Reading a minibinder interface through its mutants

The target is an NADPH-dependent FMN reductase-like domain-containing protein from Rugosimonospora, possibly just one domain of it: MSGIVVLSGDPHPDSRTARLATGIGTSTAQLIGARPPEVIDLAEYGYRLLVPEAEEVSRAIENVRDADLLVIATPTYNGTFSGVLKVFLDCFPSDGLAGRPALSVVVSATPGRAEVAEGHLHALLAEMGATTPGPGLAVAEDQLVQPDVLITGYLDRVRGALGVPAH

The starting design is a 65-residue minibinder: SEEEARRIFRSLTDEEKEEFRKAIEEGEQALRDRVVEILKKKLGKKPDIRLKFLYRQLVKKELGQ

A model of the two together, with the target as the first chain:
């Protein structure tokens, strides 16, 4: 079933990055009247990400490609998105996200590092054909102590693209 | 808004309704494409994500089966 899909590229299961993305997806679902998001935590797949024909990997790809809105999240490694996320996205065909609206979420040690890596993720998703209905979220790890404030502020910035009135 | 979605639905011609019924049979992506096409036509502009989602659910409810 279509709807909001949250994809976490954090190699650690149930990471704070995954929880932030899930919160954004859940709050967005509430705002637009969609069912709760489907959450794909790539940390749970392990080596199976190298075998794209594996049933659970194939199903995850199908769910991402069928989404009405994607929330794609990653921490930073070596200045960019995670290798785990890249391995998964490399399983998609050319233009594999064609027409899918996607919100990128990047968490790093500093805001500046998060912004750089968010730019890399944005370019990758655009190369795969995704549309970006608003700016991505680039945040430092210390901002995660108040995730509800962070989520509310972010959704206010993207509200026009979501169709939510400003006031 | 939900009210806007219902207003646009009431404006559909019989031909547009039949096009939606065919798209529902073809699958979710075909329906998404038809929703964007009709909403652009009725609004004169690109629809936002909330309206696209609400309208697709409304069309499935009213014209599905």
């Amino acid at each position: 079933m279509s709807g909001i899909v949250v994809l976490s590229g954090d190699p650690h299961p149930d990471s704070r990055t995954a929880r932030l993305a899930t919160g954004i997806g859940t709050s967005t679902a509430q705002l637009i009247g969609a069912r709760p998001p489907e959450v794909i935590d790539l940390a749970e797949y392990g080596y199976r990400l190298l075998v794209p024909e594996a049933e659970e990997v194939s199903r995850a790809i199908e769910n991402v490609r069928d989404a009405d809105l994607l929330v794609i999240a990653t921490p930073t490694y070596n200045g960019t998105f995670s290798g785990v996320l890249k391995v998964f996205l490399d399983c998609f065909p050319s233009d594999g996200l064609a027409g899918r609206p996607a919100l990128s979420v990047v968490v790093s040690a500093t805001p500046g590092r998060a912004e750089v890596a968010e730019g890399h993720l944005h370019a990758l998703l655009a190369e795969m054909g995704a549309t970006t209905p608003g700016p991505g979220l680039a945040v430092a790890e210390d901002q995660l102590v108040q995730p509800d404030v962070l989520i509310t502020g972010y959704l206010d910035r993207v509200r026009g693209a979501l169709g939510v009135p400003a006031h | 808004s939900e009210e806007e979605a219902r207003r646009i639905f009431r404006s559909l011609t019989d031909e547009e309704k039949e096009e939606f019924r065919k798209a529902i049979e073809e699958g979710e992506q075909a329906l998404r494409d038809r929703v964007v096409e009709i909403l652009k036509k009725k609004l004169g502009k690109k629809p936002d994500i909330r309206l696209k989602f609400l309208y697709r659910q409304l069309v499935k409810k009213e014209l599905g089966q």

The site on the target combines a polar patch (S2, E62, R65, D66, D68, R100) with a largely nonpolar stretch (I32, A34, L69, P101, A161 to P165). The binder approaches it with its third and fourth helices and the loop between them. All structures and binding effects described here come from computation, not measurement. Every mutation is in the binder, and each mutant is built on and compared with the incumbent, the best design so far.

Binder F53 rests against target A34, and binder R56 forms a salt bridge with target D68. How do F53->E and R56->Y together affect affinity?

Prediction: Affinity decreases, and the mutant cannot be placed reliably on the target. Removing the positive partner of D68 while adding an acid nearby probably creates an electrostatic mismatch. The starting design remains the incumbent.

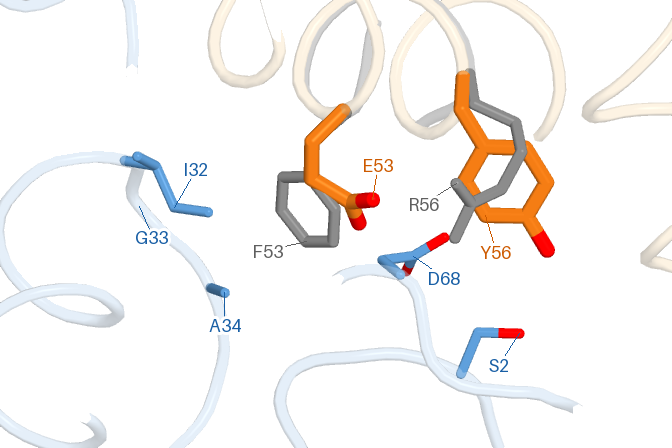
F53->E and R56->Y are overlaid on the incumbent's pose near target A34 and D68, with old side chains gray, new ones orange and target residues blue. Dashes in these pictures mark polar contacts in a single prediction; the text follows the consensus of the predictions, so the two can differ.

Binder R32 forms salt bridges with target D66 and D68 and hydrogen bonds to S2 and the D66 backbone, though it lies near the like-charged R100. Binder D48 contacts target L162 and G163. Do R32->E and D48->E reduce affinity?

Prediction: Yes, affinity seems to decrease, and no dependable complex emerges. A glutamate facing the aspartates would turn attraction into repulsion, though the longer acid at 48 may also contribute. Neither mutation is kept.

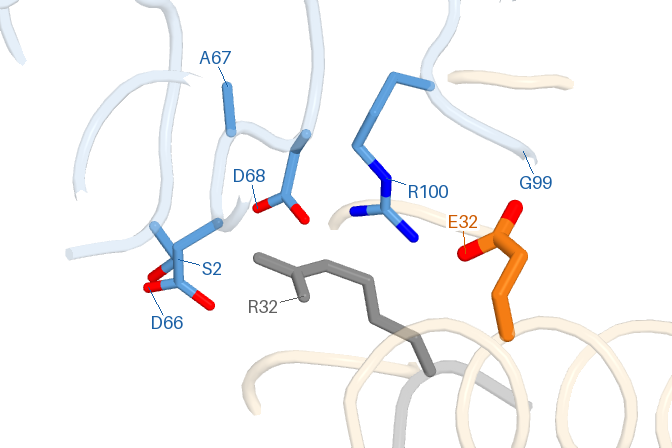
R32->E is shown with target S2, D66, D68 and R100.

Binder E28 grazes target S2 and D66, while binder R56 pairs with D68. Binder I49 lies against target P133 and L162, with a backbone hydrogen bond to A161. If E28->S, I49->V and R56->H were adopted, would they be worth keeping for binding?

Prediction: No, binding declines, and the binding mode is uncertain. Histidine is shorter than arginine and mostly uncharged, so it may leave D68 without a partner. The incumbent stands.

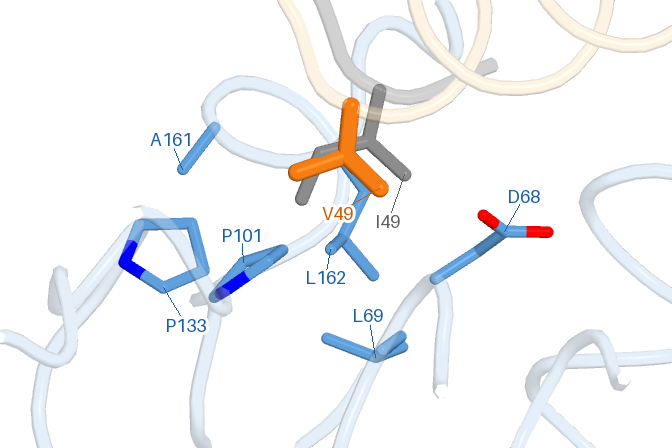
I49->V is shown among target L69, P101, P133 and L162.

Binder R50 lies along target I32 and G163, and its backbone hydrogen bonds to that of L162. Binder E28 is at the fringe of the interface. Would E28->L and R50->Y likely compromise the hold on the target?

Prediction: Yes, they would likely compromise it, and the mutant is set aside. With no trustworthy pose the cause is unclear, though a rigid ring may fit less well than arginine's flexible chain.

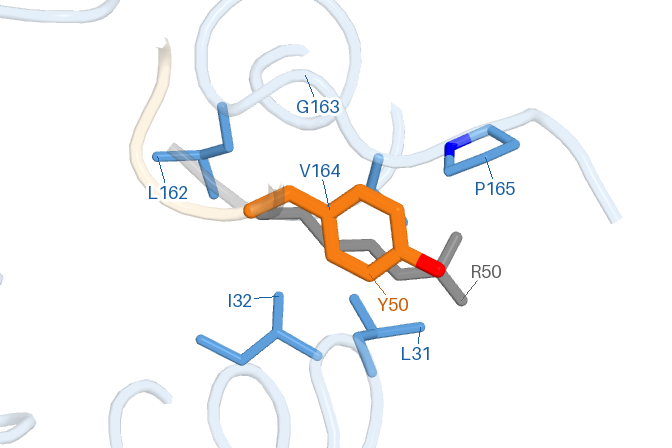
R50->Y is shown beside target I32, L162 and G163.

Binder D48 sits against target L162 and G163, and binder F53 against target A34. Could D48->S and F53->Y give a tighter hold?

Prediction: Yes, a much tighter hold. Y53 keeps the A34 contact and also reaches D68, while S48 only brushes its neighbours. Binder I49 loses its backbone bond to target A161. A hydroxyl-tipped ring may suit this border between nonpolar and acidic surface, and shedding the charge at 48 may help too, but their shares cannot be separated. This mutant becomes the incumbent.

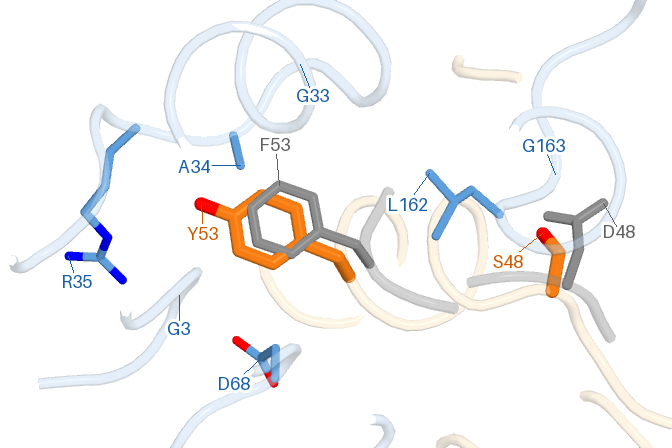
F53->Y and D48->S are shown with target A34, D68, L162 and G163.

Binder E28 now just skims target S2, and binder R50 retains its contacts with target I32, L162 and G163. What is the effect of E28->Y and R50->M on affinity?

Prediction: Affinity decreases sharply, with no credible docking arrangement. Methionine is flexible like arginine but lacks its polar end, which might matter, as might the added bulk at 28. Both mutations are dropped.

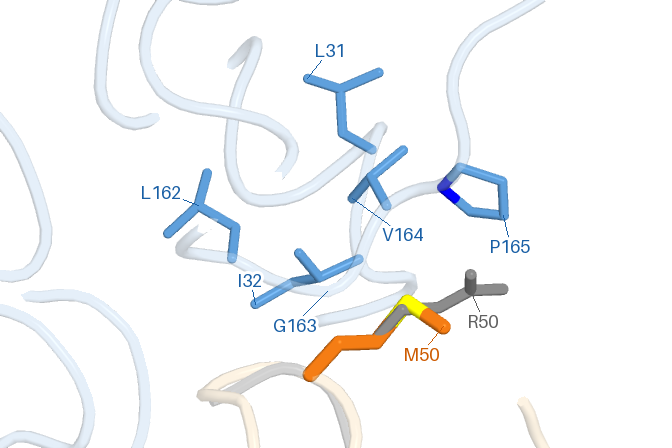
R50->M is shown near target I32, G163 and P165.

Binder Y53 spans target A34 and D68, and binder R50 runs past target I32 and G163. Do R50->K and Y53->D reduce affinity?

Prediction: Yes, affinity seems to fall greatly, and the placement is unreliable. Lysine preserves the charge at 50, so suspicion falls more on trading the ring at 53 for an acid near D68, as in the earlier mutant with F53->E. The incumbent is unchanged.

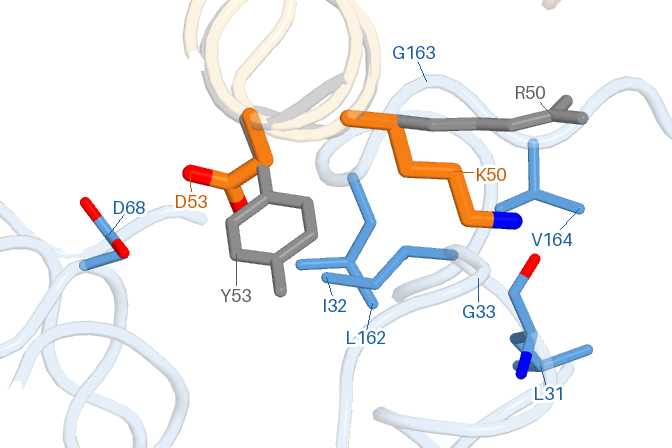
R50->K and Y53->D are overlaid on the incumbent's pose by target I32, D68 and G163.

Binder L54 lightly touches target I32 and G33, next to binder Y53 on target A34 and D68. Would Y53->P and L54->R be worth keeping for binding?

Prediction: No, binding declines steeply, and no convincing complex forms. Proline removes the ring and cannot donate a backbone hydrogen bond, so it probably distorts the fourth helix.

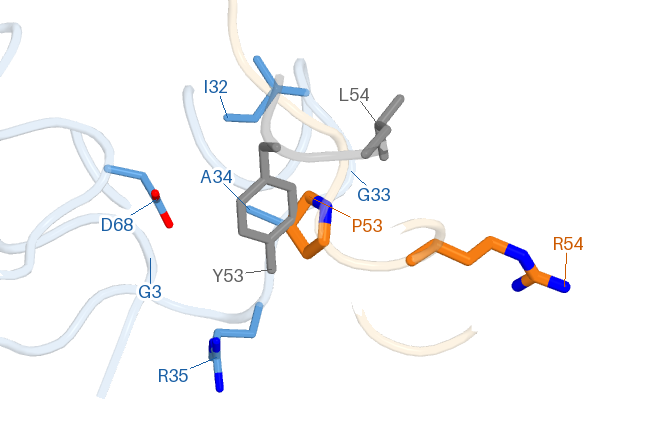
Y53->P and L54->R are overlaid on the incumbent's pose near target I32, A34 and D68.

Binder Q29 hydrogen bonds to target R100. Binder S48 brushes target L162 and G163, and binder R50 meets I32, L162 and G163. Would Q29->R, S48->P and R50->Q likely compromise the hold?

Prediction: Yes, the hold probably weakens. R29 exchanges the R100 bond for a salt bridge with target D66, close to the positive R65. P48 rests on G163, and Q50 keeps I32 and the L162 backbone bond while shifting from G163 to V164. These contacts do not clearly explain the loss, and the mutant is not retained.

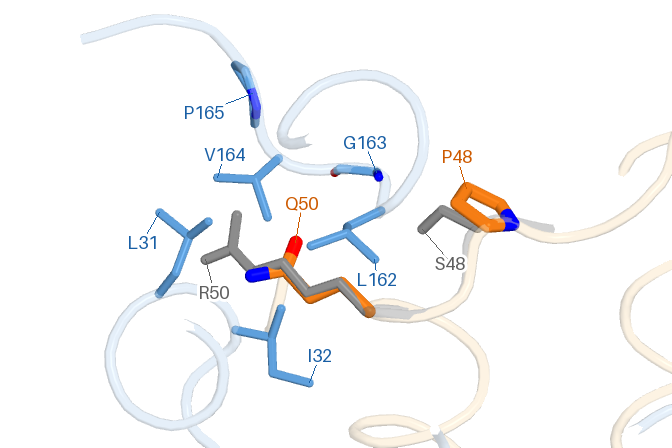
R50->Q and S48->P are shown with target I32, G163 and V164.

Binder Q29 bonds to target R100, and binder R50 contacts target I32, L162 and G163. Binder R56 now hydrogen bonds to target S2 as well as pairing with D68. Could Q29->E, R50->L and R56->I tighten the hold?

Prediction: No, the hold is far looser, and the pose is in doubt. Isoleucine can make neither polar interaction of R56, and the binder becomes more negative opposite an acidic patch, both plausible costs. The incumbent stays.

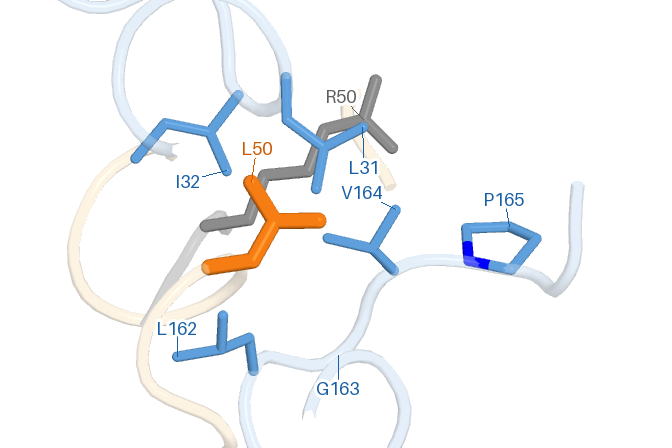
R50->L is shown beside target I32, L162 and G163.

Binder E28 makes slight contact with target S2, and binder Q29 has its hydrogen bond to target R100. How do E28->K and Q29->M affect affinity?

Prediction: Affinity decreases greatly. K28 lies against target D66 and forms a salt bridge with it, while M29 gives up the R100 bond and only grazes R65. A nonpolar side chain may be poorly suited to this charged surface. The new salt bridge does not rescue the mutant, which is discarded.

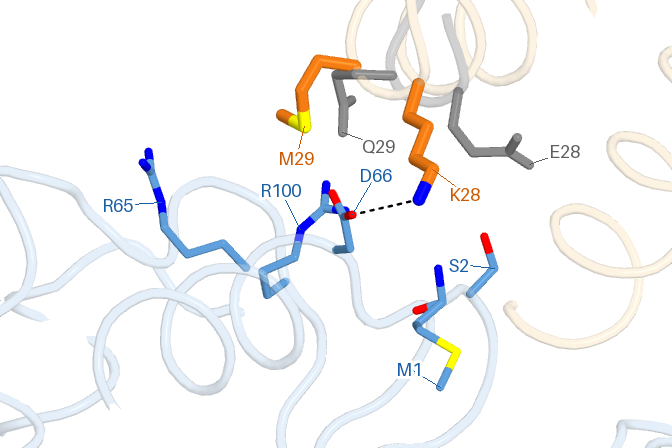
E28->K and Q29->M are shown with target S2, R65, D66 and R100.

Binder I49 nestles among target P101, P133 and L162, and binder R50 lies on target I32 and G163. Do I49->K and R50->F reduce affinity?

Prediction: Yes, affinity seems to drop a long way, with no well-defined binding mode. Lysine would bring a charge into a nonpolar hollow, and the ring at 50 may add to the penalty. Neither goes forward.

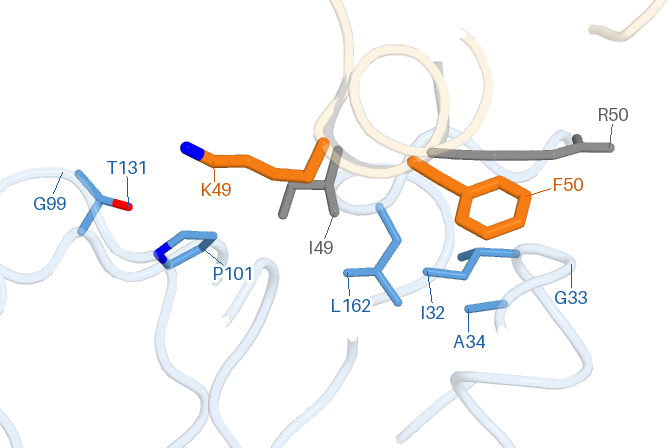
R50->F and I49->K are overlaid on the incumbent's pose near target I32, P101 and L162.

Binder Q29 bonds to target R100. Binder R32 contacts target D66, bonds to its backbone and pairs with D68, close to R100. Binder R56 engages target S2 and D68. Would Q29->R, R32->F and R56->K be worth keeping for binding?

Prediction: Yes, binding improves greatly. R29 forms salt bridges with target E62 and D66 and lies against R65 despite their like charges. F32 settles on target G99 and R100, and K56 preserves the S2 and D68 interactions. Binder E28 gains a hydrogen bond to S2 and contact with D66, and binder I49 reaches target L69.

The ring may replace repulsion from R100 with useful packing while R29 takes over the pairing with D66. Q29->R also appeared in a losing mutant, so the credit stays with the combination, which becomes the incumbent.

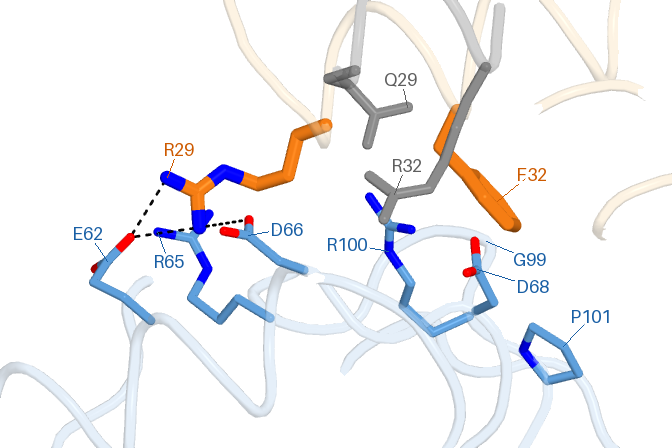
R32->F and Q29->R are shown with target E62, D66, G99 and R100.

Binder R50 still contacts target I32 and G163 and bonds to the L162 backbone, while binder L54 skims I32. Would R50->I and L54->W likely compromise the hold?

Prediction: Yes, probably severely. I50 keeps the same contacts, and W54 hydrogen bonds to the backbone of target I32 and rests on G33. However, binder I49 loses its L69 contact and the backbone bond to target A161 that it has regained in the incumbent. The bulkier or branched side chains may shift the helix out of its seat. The incumbent stands.

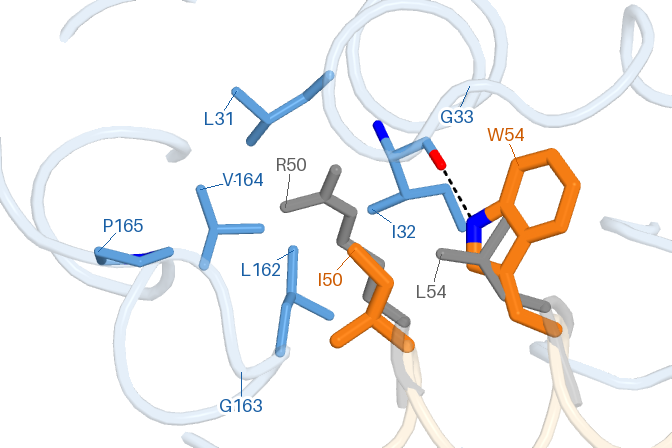
R50->I and L54->W are shown with target I32, G33 and L162.

Binder S48 brushes target A161 to G163. Binder I49 contacts target L69, P101, A161 and L162, with its backbone bond to A161, and binder R50 meets I32, L162 and G163. Could S48->P, I49->V and R50->Q tighten the hold?

Prediction: No, the hold stays similar. V49 loses A161 but keeps the other contacts and adds P133. P48 rests on G163, and Q50 touches I32 and V164 with the L162 backbone bond intact. Comparable packing may explain the tie, and the incumbent is retained.

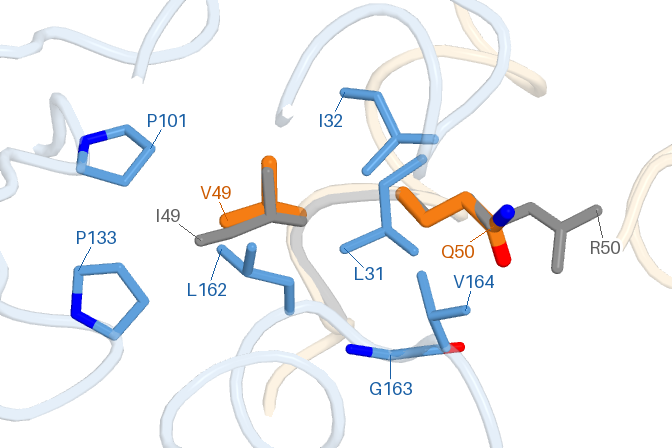
I49->V and R50->Q are shown with target I32, P101, P133 and L162.

Binder F20, in the second helix, has no consistent contact with the target. Binder S48 skims target A161 to G163, and binder R50 meets I32, L162 and G163. What is the effect of F20->L, S48->P and R50->Q on affinity?

Prediction: Affinity decreases, so the mutant is dropped. L20 also stays clear of the target, P48 rests on G163, and Q50 keeps I32 and the L162 bond without reaching V164. F20 may support the binder's own fold, but this mutant also differs from the previous one at 49, so the cause is unsettled.

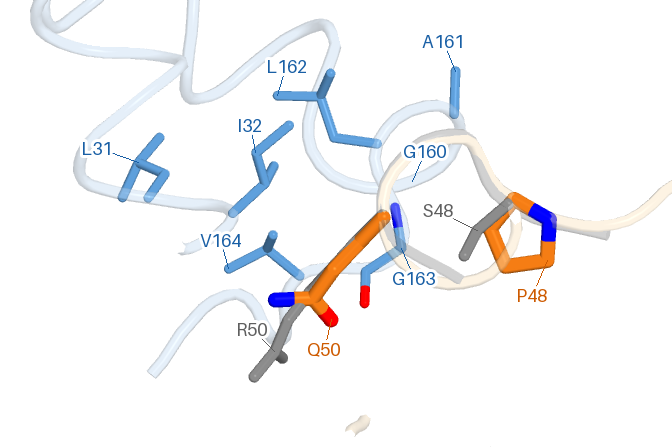
R50->Q and S48->P are shown with target I32, L162 and G163.

The best design overall carries Q29->R, R32->F, D48->S, F53->Y and R56->K. It has a confidently modelled interface and is predicted to bind far better than the start: SEEEARRIFRSLTDEEKEEFRKAIEEGERALFDRVVEILKKKLGKKPSIRLKYLYKQLVKKELGQ

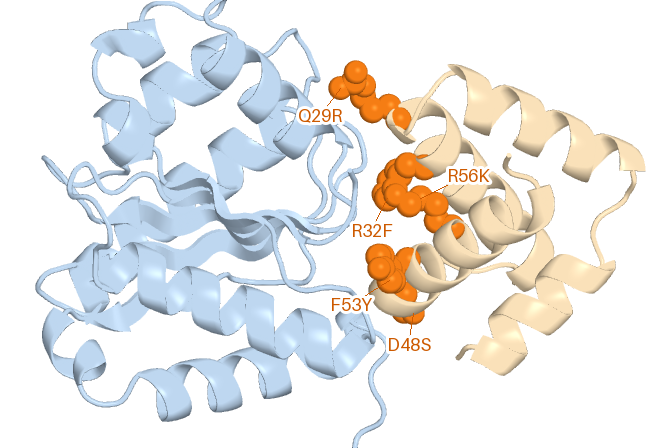
The whole final complex is shown with the target pale blue, the binder pale orange and side chains that differ from the start as orange spheres.

No mutation was tested alone, so these preferences are inferred from combinations. At the polar patch, the predictions favor arginine at binder 29 for target E62 and D66, together with phenylalanine at 32 against G99 and R100, and lysine or arginine at 56 for S2 and D68. Binder E28 adds a hydrogen bond to target S2. Between the patches, they favor an aromatic residue at binder 53, with tyrosine reaching both target A34 and D68.

Along the nonpolar stretch, the predictions favor a small neutral serine at binder 48 and isoleucine, or possibly valine, at 49 among target L69, P101 and L162. At 50 they favor arginine lying along target I32 and G163 with its backbone bonded to L162, and glutamine is tolerated in one combination. They disfavor mutants with acids at binder 32 or 53, no positive charge at 56, lysine at 49, nonpolar or aromatic residues at 50, proline at 53, or larger side chains at 54.